Target, a LAGLIDADG homing endonuclease domain-containing protein from Clostridium: MREEDKAYIAGIIDGEGSIMLERIHKNQHPSPVVSVTSTTPELLKYLKTTLGSGTITKKTNYNKEKHKDCYTFVICYDSAINLLKDTYPYLIIKTKKLRAKMIIEEYKALTPRNGRYSEELLERKYEFYEKFRKIK

Starting nanobody binder, numbered sequentially along the chain: QVQLVQSGGGLVQAGGSLRLSCAASVRTFSKYDMGWYRQAPGKQRELVADIFRFGIAAYADSGKGRFTISRDNAKNTVYLQMNRLKPEDTAVYYCHAFRVKNLKNSAWGQGTQVTVSS

Co-folded model of the target and the binder:
């Protein structure tokens, strides 16, 4: 990905995006998620094409006379972490930069590939989620 | 690769002030986001303050309004000014350098004891 695209996408994340830890499946621990919501589908198609990953969903607008349709781009797991690594140098908003850093720095070390947690590792992971949730 | 050498700290009475310094041994210091963390006995290491590019700073609630992080890129140094210190601020303070790399993103200073007596 070109540096110009990294900087532009960071601007989109700063302005329109959310950096989250979410339970993507009911029986999983929360995982990295980046989402962008926009009424401009071309912007979200650019994200999907440029990143080569993620999904776009349409949110139904019940009052089309007053509101445009809304679309959400969502990228998860390792693809979200890679996006955060690429855009991190260009993020400006404090809370988003702190959230991105925590995910880049700590998430994989707290997430065993085989899914097996010691009591100590699980305690450290819960503390990580508590710290992350306090970044507003 | 980045070596961080801390100075400052020590014993101070409640209400007093201290300034912590951390010098980095790297030619690309301006590309690093710098920070201060602290760890009290029996507790987890916690963020105190970060300073990002363009001098943008973020503060944890515990020191907000009392602590000021700053950096001098010409001297490869980051500072933490701590005012109106409380006994609860007693901890080992660690300098932190962060830059996204392929293998290792973080470096830590050796730690500096800060003790605030009542």

All structures and binding effects here were computed, not measured, and each verdict reflects how a prediction model judged the interface.

## Mutant 1: D50E+F98V

D50E+F98V was a large predicted loss for binding. In CDR2, D50 had formed a salt bridge with target K101 and touched target L98. In CDR3, F98 had nestled among target Y88, K101, I104 and E105. The mutant could not be placed reliably. The longer acid may have been misaligned, or valine too small to replace the ring.

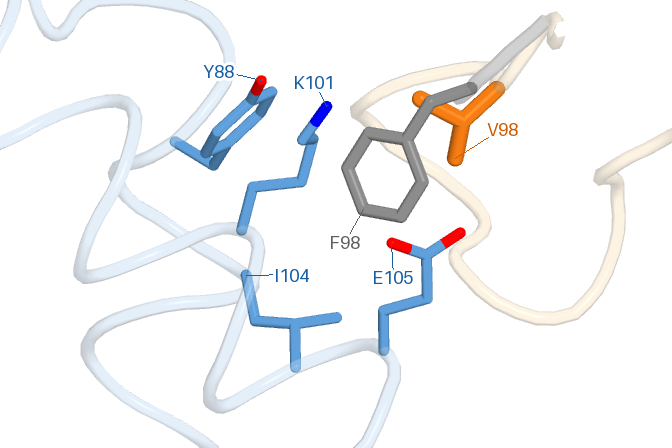
F98V overlaid on the earlier pose near target Y88, K101, I104 and E105, with the old side chain gray, the new one orange and target residues blue. These views use one predicted model apiece and draw its polar contacts as dashes; a bond that most other predictions lack is treated as absent in the text.

## Mutant 2: H96R+S106D

With H96R+S106D, predicted binding diminished sharply. Both original CDR3 residues had hydrogen-bonded to target E105, and no dependable complex emerged without them. Aspartate probably brought a like charge toward that glutamate, while arginine may have been too long or too near target K101.

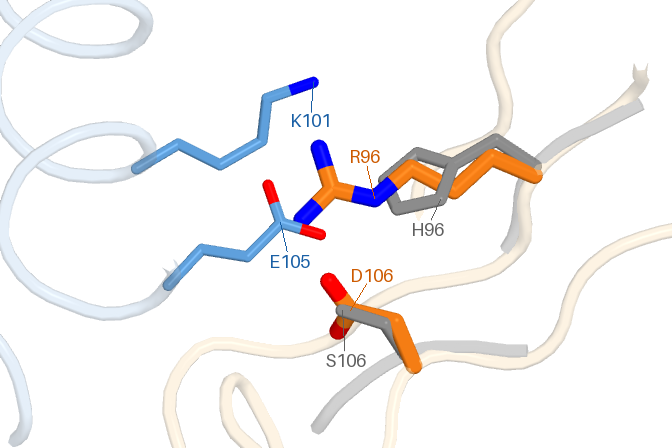
H96R+S106D overlaid on the earlier pose, with target K101 and E105.

## Mutant 3: F54Y+V100I

F54Y+V100I was judged far worse than the parent sequence in predicted binding. F54 in CDR2 had rested against target loop residue I92, and V100 in CDR3 against target K85, Y88 and I104. Adding just a hydroxyl and a methyl left the binding mode uncertain, perhaps because one of these sites had little spare room.

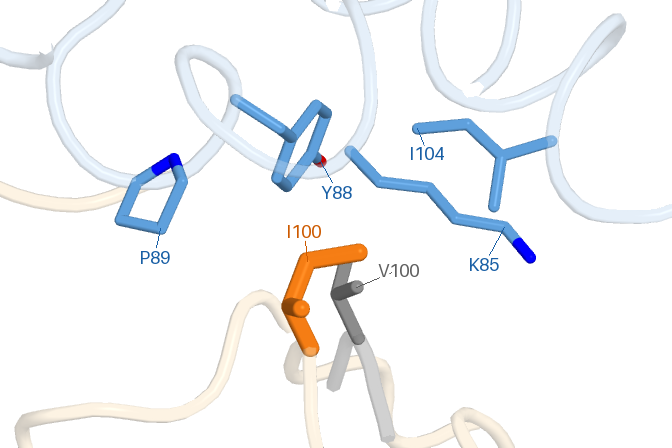
V100I with target K85, Y88, P89 and I104.

## Mutant 4: F52D+A57T

Edited by F52D+A57T in CDR2, the binder was expected to bind more strongly, and it became the parent sequence. F52 had lain against target K97 and L98, whereas D52 formed salt bridges with target K94 and K97. A57's backbone hydrogen bond to target K94 gave way to a glancing contact from T57.

Elsewhere, binder D50 gained a salt bridge to target K94, and H96 met target K101. Framework L47 reached target L98 as binder A58 left it. An acid plausibly suited this lysine-rich helix better than a ring, although neither mutation was tested alone.

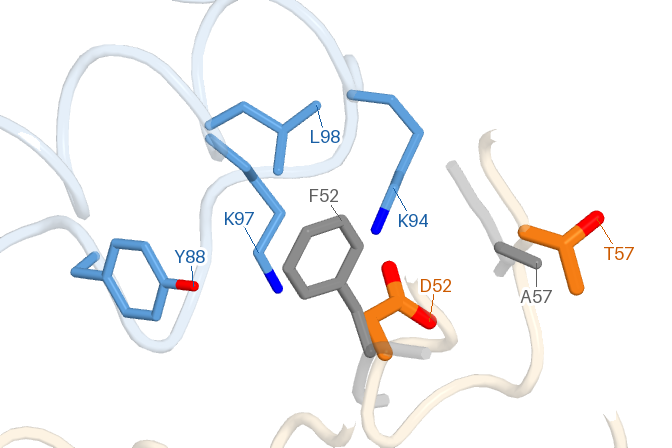
F52D+A57T with target Y88, K94, K97 and L98.

## Mutant 5: F98G+V100N

The F98G+V100N mutant looked like a big step backward in the predictions. Glycine removed the ring that had spanned target Y88, K101, I104 and E105, and asparagine put a polar amide where valine had met target K85 and Y88. No convincing pose remained, possibly because CDR3 had lost so much nonpolar surface.

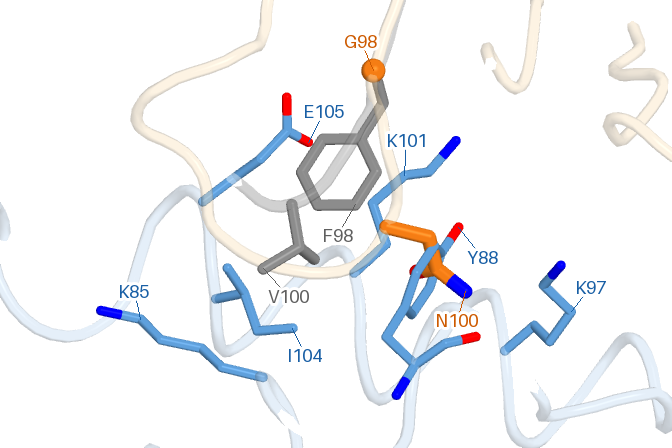
F98G+V100N overlaid on the earlier pose, with target K85, Y88, K97, K101, I104 and E105.

## Mutant 6: D52E+F98Q

D52E+F98Q came out as a heavy loss for modelled binding. Glutamate kept the charge that had paired D52 with target K94 and K97 but extended its reach. Glutamine replaced F98's flat, nonpolar face with a flexible, polar chain. The complex became uncertain, and this pair alone could not show which change was responsible.

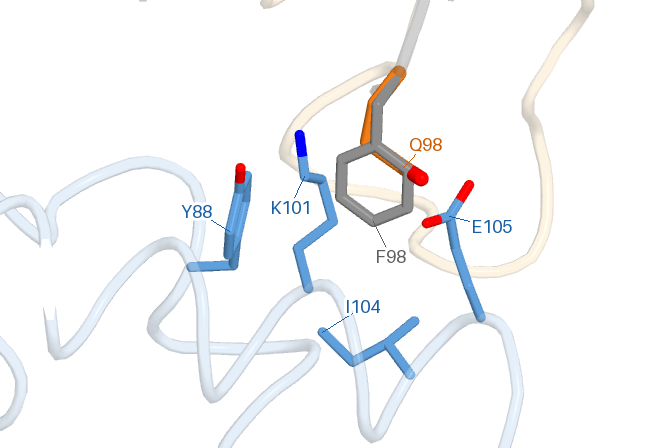
F98Q overlaid on the earlier pose, with target Y88, K101, I104 and E105.

## Mutant 7: T57D+A58L

With T57D+A58L, predicted binding was about the same, and the parent sequence was kept. D57 only grazed target K94, as T57 had, and L58 leaned on that lysine much as A58 had. Binder I56 gained a backbone hydrogen bond to it. The added acid found no salt bridge, and this stretch of CDR2 appeared fairly tolerant.

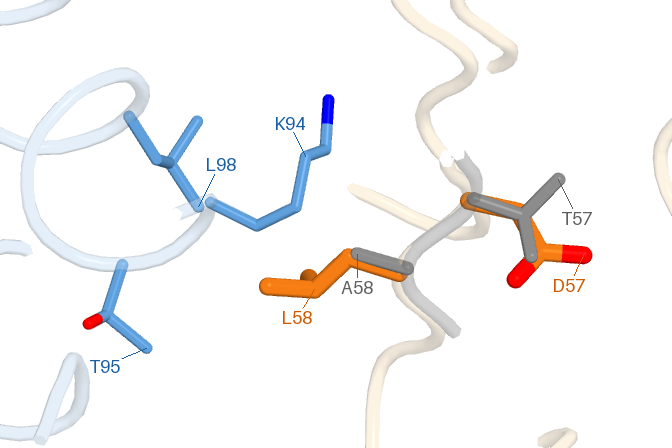
T57D+A58L with target K94, T95 and L98.

## Mutant 8: N105E

The N105E variant's computed binding was far worse than that of the parent sequence. Binder N105, in CDR3, had only brushed target I104, yet with glutamate there the nanobody had no trustworthy placement. So faint a contact did not explain the result.

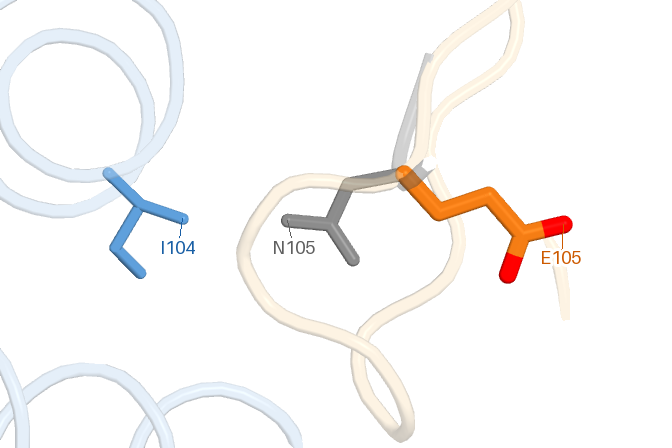
N105E overlaid on the earlier pose, with target I104.

## Mutant 9: I56S+F98Y

Carrying I56S+F98Y, the binder was predicted to bind much less strongly. I56 in CDR2 had lain along target K94, and serine offered far less nonpolar surface. Tyrosine kept the ring at binder position 98 but added a hydroxyl, which may have been hard to accommodate. Either change could have accounted for the unresolved pose.

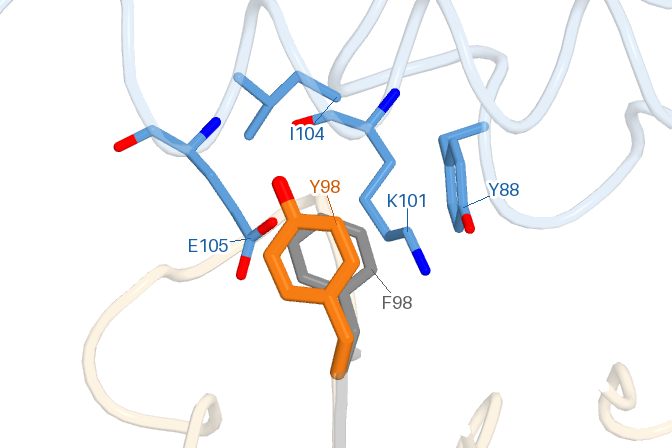
F98Y overlaid on the earlier pose, with target Y88, K101, I104 and E105.

## Mutant 10: D50L+S106G

D50L+S106G looked like a major setback for predicted binding, and it yielded no reliable complex. Leucine might have suited D50's neighbor, target L98, but could not replace the salt bridges to target K94 and K101. Glycine removed the hydroxyl that S106 had offered target E105. Polar pairings were thus taken from CDR2 and CDR3 at once.

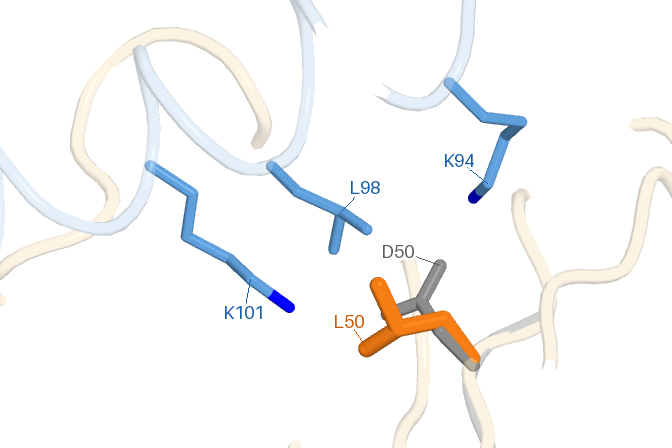
D50L with target K94, L98 and K101.

## Mutant 11: K101S+K104I

K101S+K104I was a predicted gain for binding and became the parent sequence. Neither of these CDR3 lysines had touched the target consistently, and S101 did not either. The binder's new I104, however, settled against target K85 and the target's own I104. Extra nonpolar contact may have helped, as may shedding positive charge near a lysine-rich surface, but the mutations were not separated.

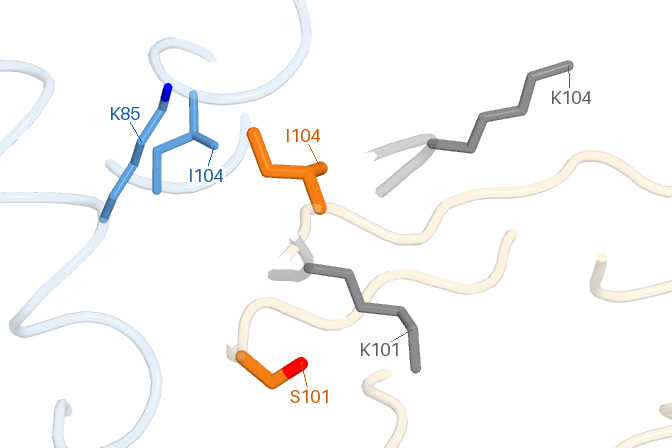
K101S+K104I with target K85 and I104, the old binder overlaid on the new pose.

## Mutant 12: N105E

When N105E was made in this background, predicted binding was enhanced, and the mutation was carried forward. Neither asparagine nor glutamate at binder position 105 held a lasting target contact, so contacts did not explain the gain. The same mutation had fared very badly before K101S+K104I. Its effect apparently depended on the surrounding loop, perhaps through shape or overall charge.

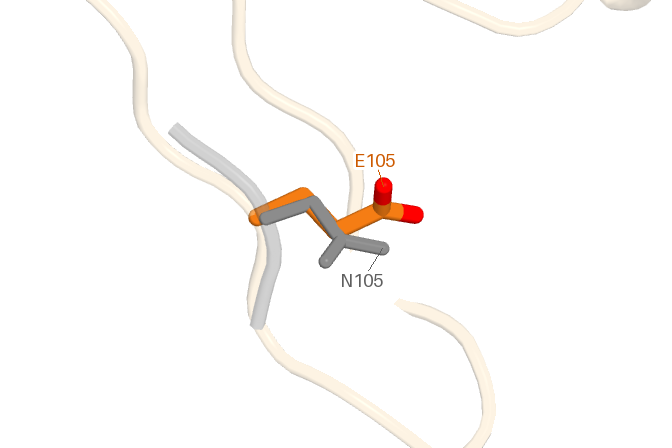
N105E, with no target residue close enough to be drawn.

## Mutant 13: D52G+F98L

Against the parent sequence, D52G+F98L was judged far worse in modelled binding. Glycine removed the carboxylate that had bridged target K94 and K97, while leucine put a smaller nonpolar group in place of F98's ring. The prediction did not settle on a credible complex.

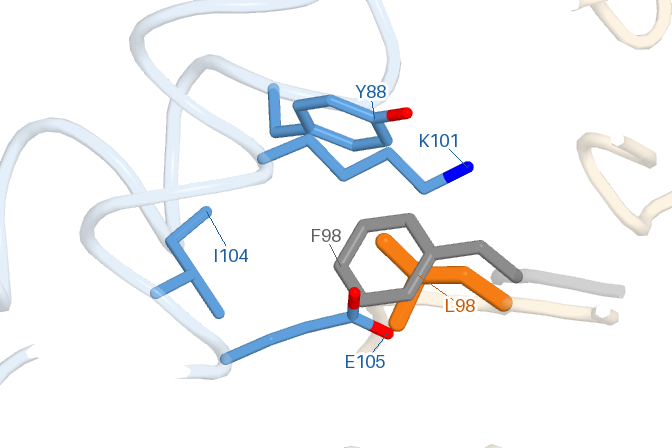
F98L with target Y88, K101, I104 and E105.

## Mutant 14: F98L

With F98L alone, the binder was expected to bind less strongly, though it kept a defined pose. Leucine still met target Y88, K101 and E105 but no longer reached target I104. Binder V100 also lost touch with target I104, and S106 no longer lay against target E105. The ring seemed to fill the site and seat its neighbors. This milder loss also suggested that D52G had added to the damage in mutant 13.

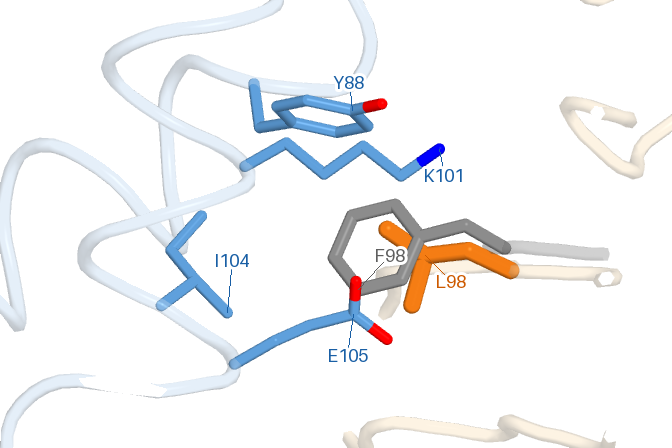
F98L with target Y88, K101, I104 and E105.

## Mutant 15: D52N+A58F

D52N+A58F looked like a large step backward for computed binding, with no dependable pose. Asparagine kept D52's size but lacked the charge for salt bridges to target K94 and K97. Phenylalanine added bulk where A58 had touched target K94. Since leucine had been accepted at binder position 58 alongside T57D, the lost charge was the likelier cause, though crowding remained possible.

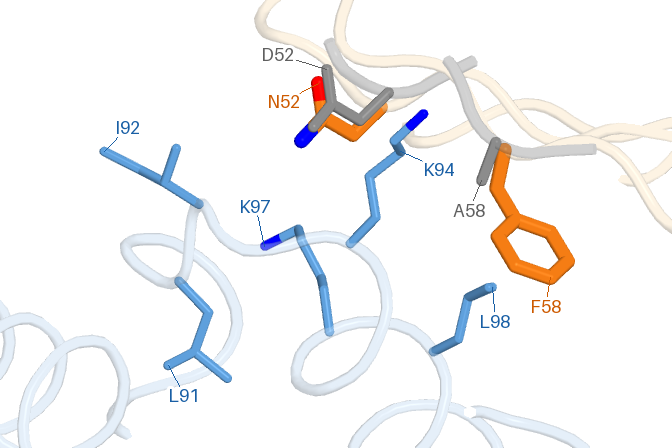
D52N+A58F with target L91, I92, K94, K97 and L98.

## Mutant 16: R53S+F98L

R53S+F98L was a predicted loss for binding. R53 in CDR2 had hydrogen-bonded to the backbone of target P89 while sitting near the like charge of target K97. Serine made no persistent contact. Binder L98 and V100 again missed target I104, S106 lost its hydrogen bond to target E105, and framework Q44 left target K131. The outcome resembled F98L alone, so relieving the repulsion brought no evident rescue.

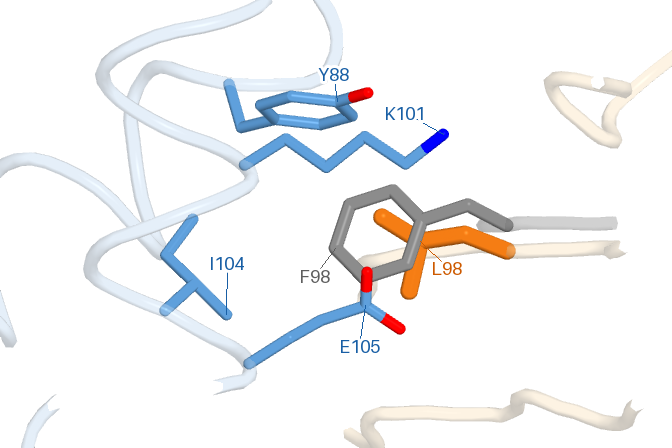
F98L with target Y88, K101, I104 and E105.

## Mutant 17: F98Q

With F98Q alone, predicted binding fell steeply and the pose became unreliable. This was worse than with leucine, suggesting that the site formed by target Y88, I104 and the stems of K101 and E105 favored nonpolar surface despite its charged residues. F98Q might therefore have been enough to explain mutant 6.

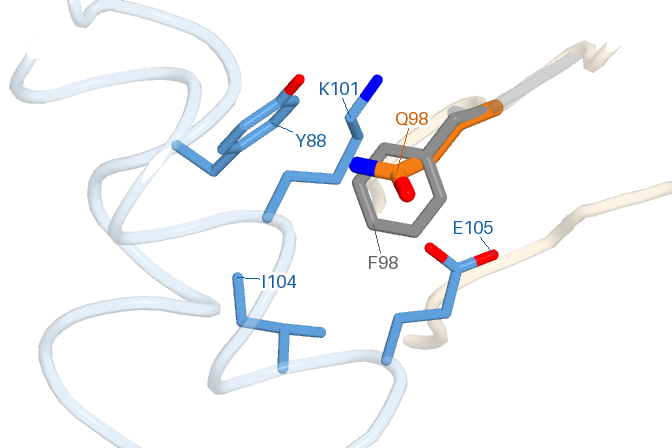
F98Q overlaid on the earlier pose, with target Y88, K101, I104 and E105.

## Mutant 18: F54L+H96Y

The F54L+H96Y variant was rated far below the parent sequence in predicted binding. Leucine reduced the surface that F54 had presented to target I92, and tyrosine was bulkier than the histidine that had hydrogen-bonded to target E105. No clear binding mode emerged, and the two effects could not be told apart.

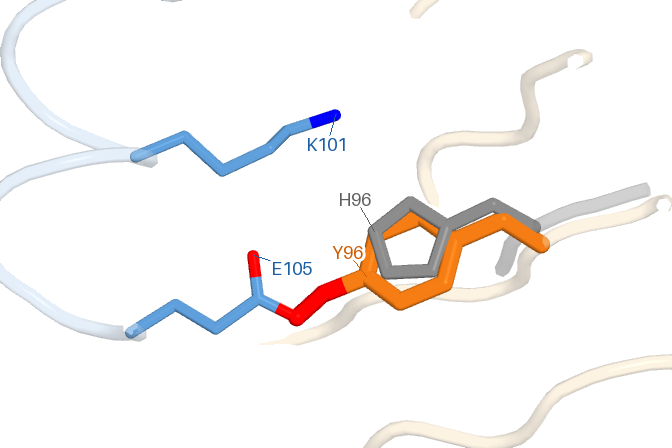
H96Y with target K101 and E105.

## Final design and target preferences

The best design was mutant 12, carrying F52D+A57T+K101S+K104I+N105E. Its predicted binding was far better than the starting nanobody's, and its interface was modelled with confidence.

Final sequence: QVQLVQSGGGLVQAGGSLRLSCAASVRTFSKYDMGWYRQAPGKQRELVADIDRFGITAYADSGKGRFTISRDNAKNTVYLQMNRLKPEDTAVYYCHAFRVSNLIESAWGQGTQVTVSS

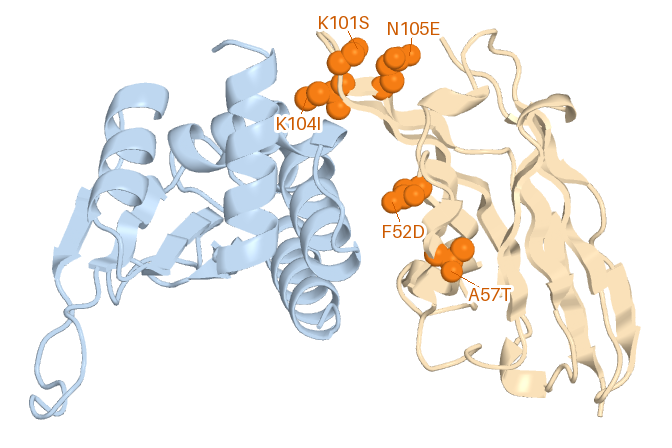
The final complex, with the target pale blue, the binder pale orange and side chains that differ from the start as orange spheres.

The predictions favored short acids facing the target's helical lysines. Binder D50 paired with target K94 and K101, D52 with target K94 and K97, and D33 in CDR1 with target K97. Binder D33 and framework Y37, neither of them varied, also hydrogen-bonded to target Y88 and K101, respectively.

They also favored nonpolar cover over target K85, Y88 and I104, supplied by binder F98, V100 and I104. The evidence was clearest for phenylalanine at position 98, since every mutant replacing it fared worse, including both single substitutions. Binder H96 and S106 provided compact hydrogen-bonding partners for target E105, while F54 and L47 covered target I92 and L98.

The changes to avoid, by these predictions, were shrinking F98 or making it polar, neutralizing or lengthening D50 or D52, and disturbing the partners of target E105, although the last two lessons rested on paired mutations. Binder positions 57 and 58 allowed some latitude, and glutamate at binder position 105 was favored only once K101S+K104I was in place.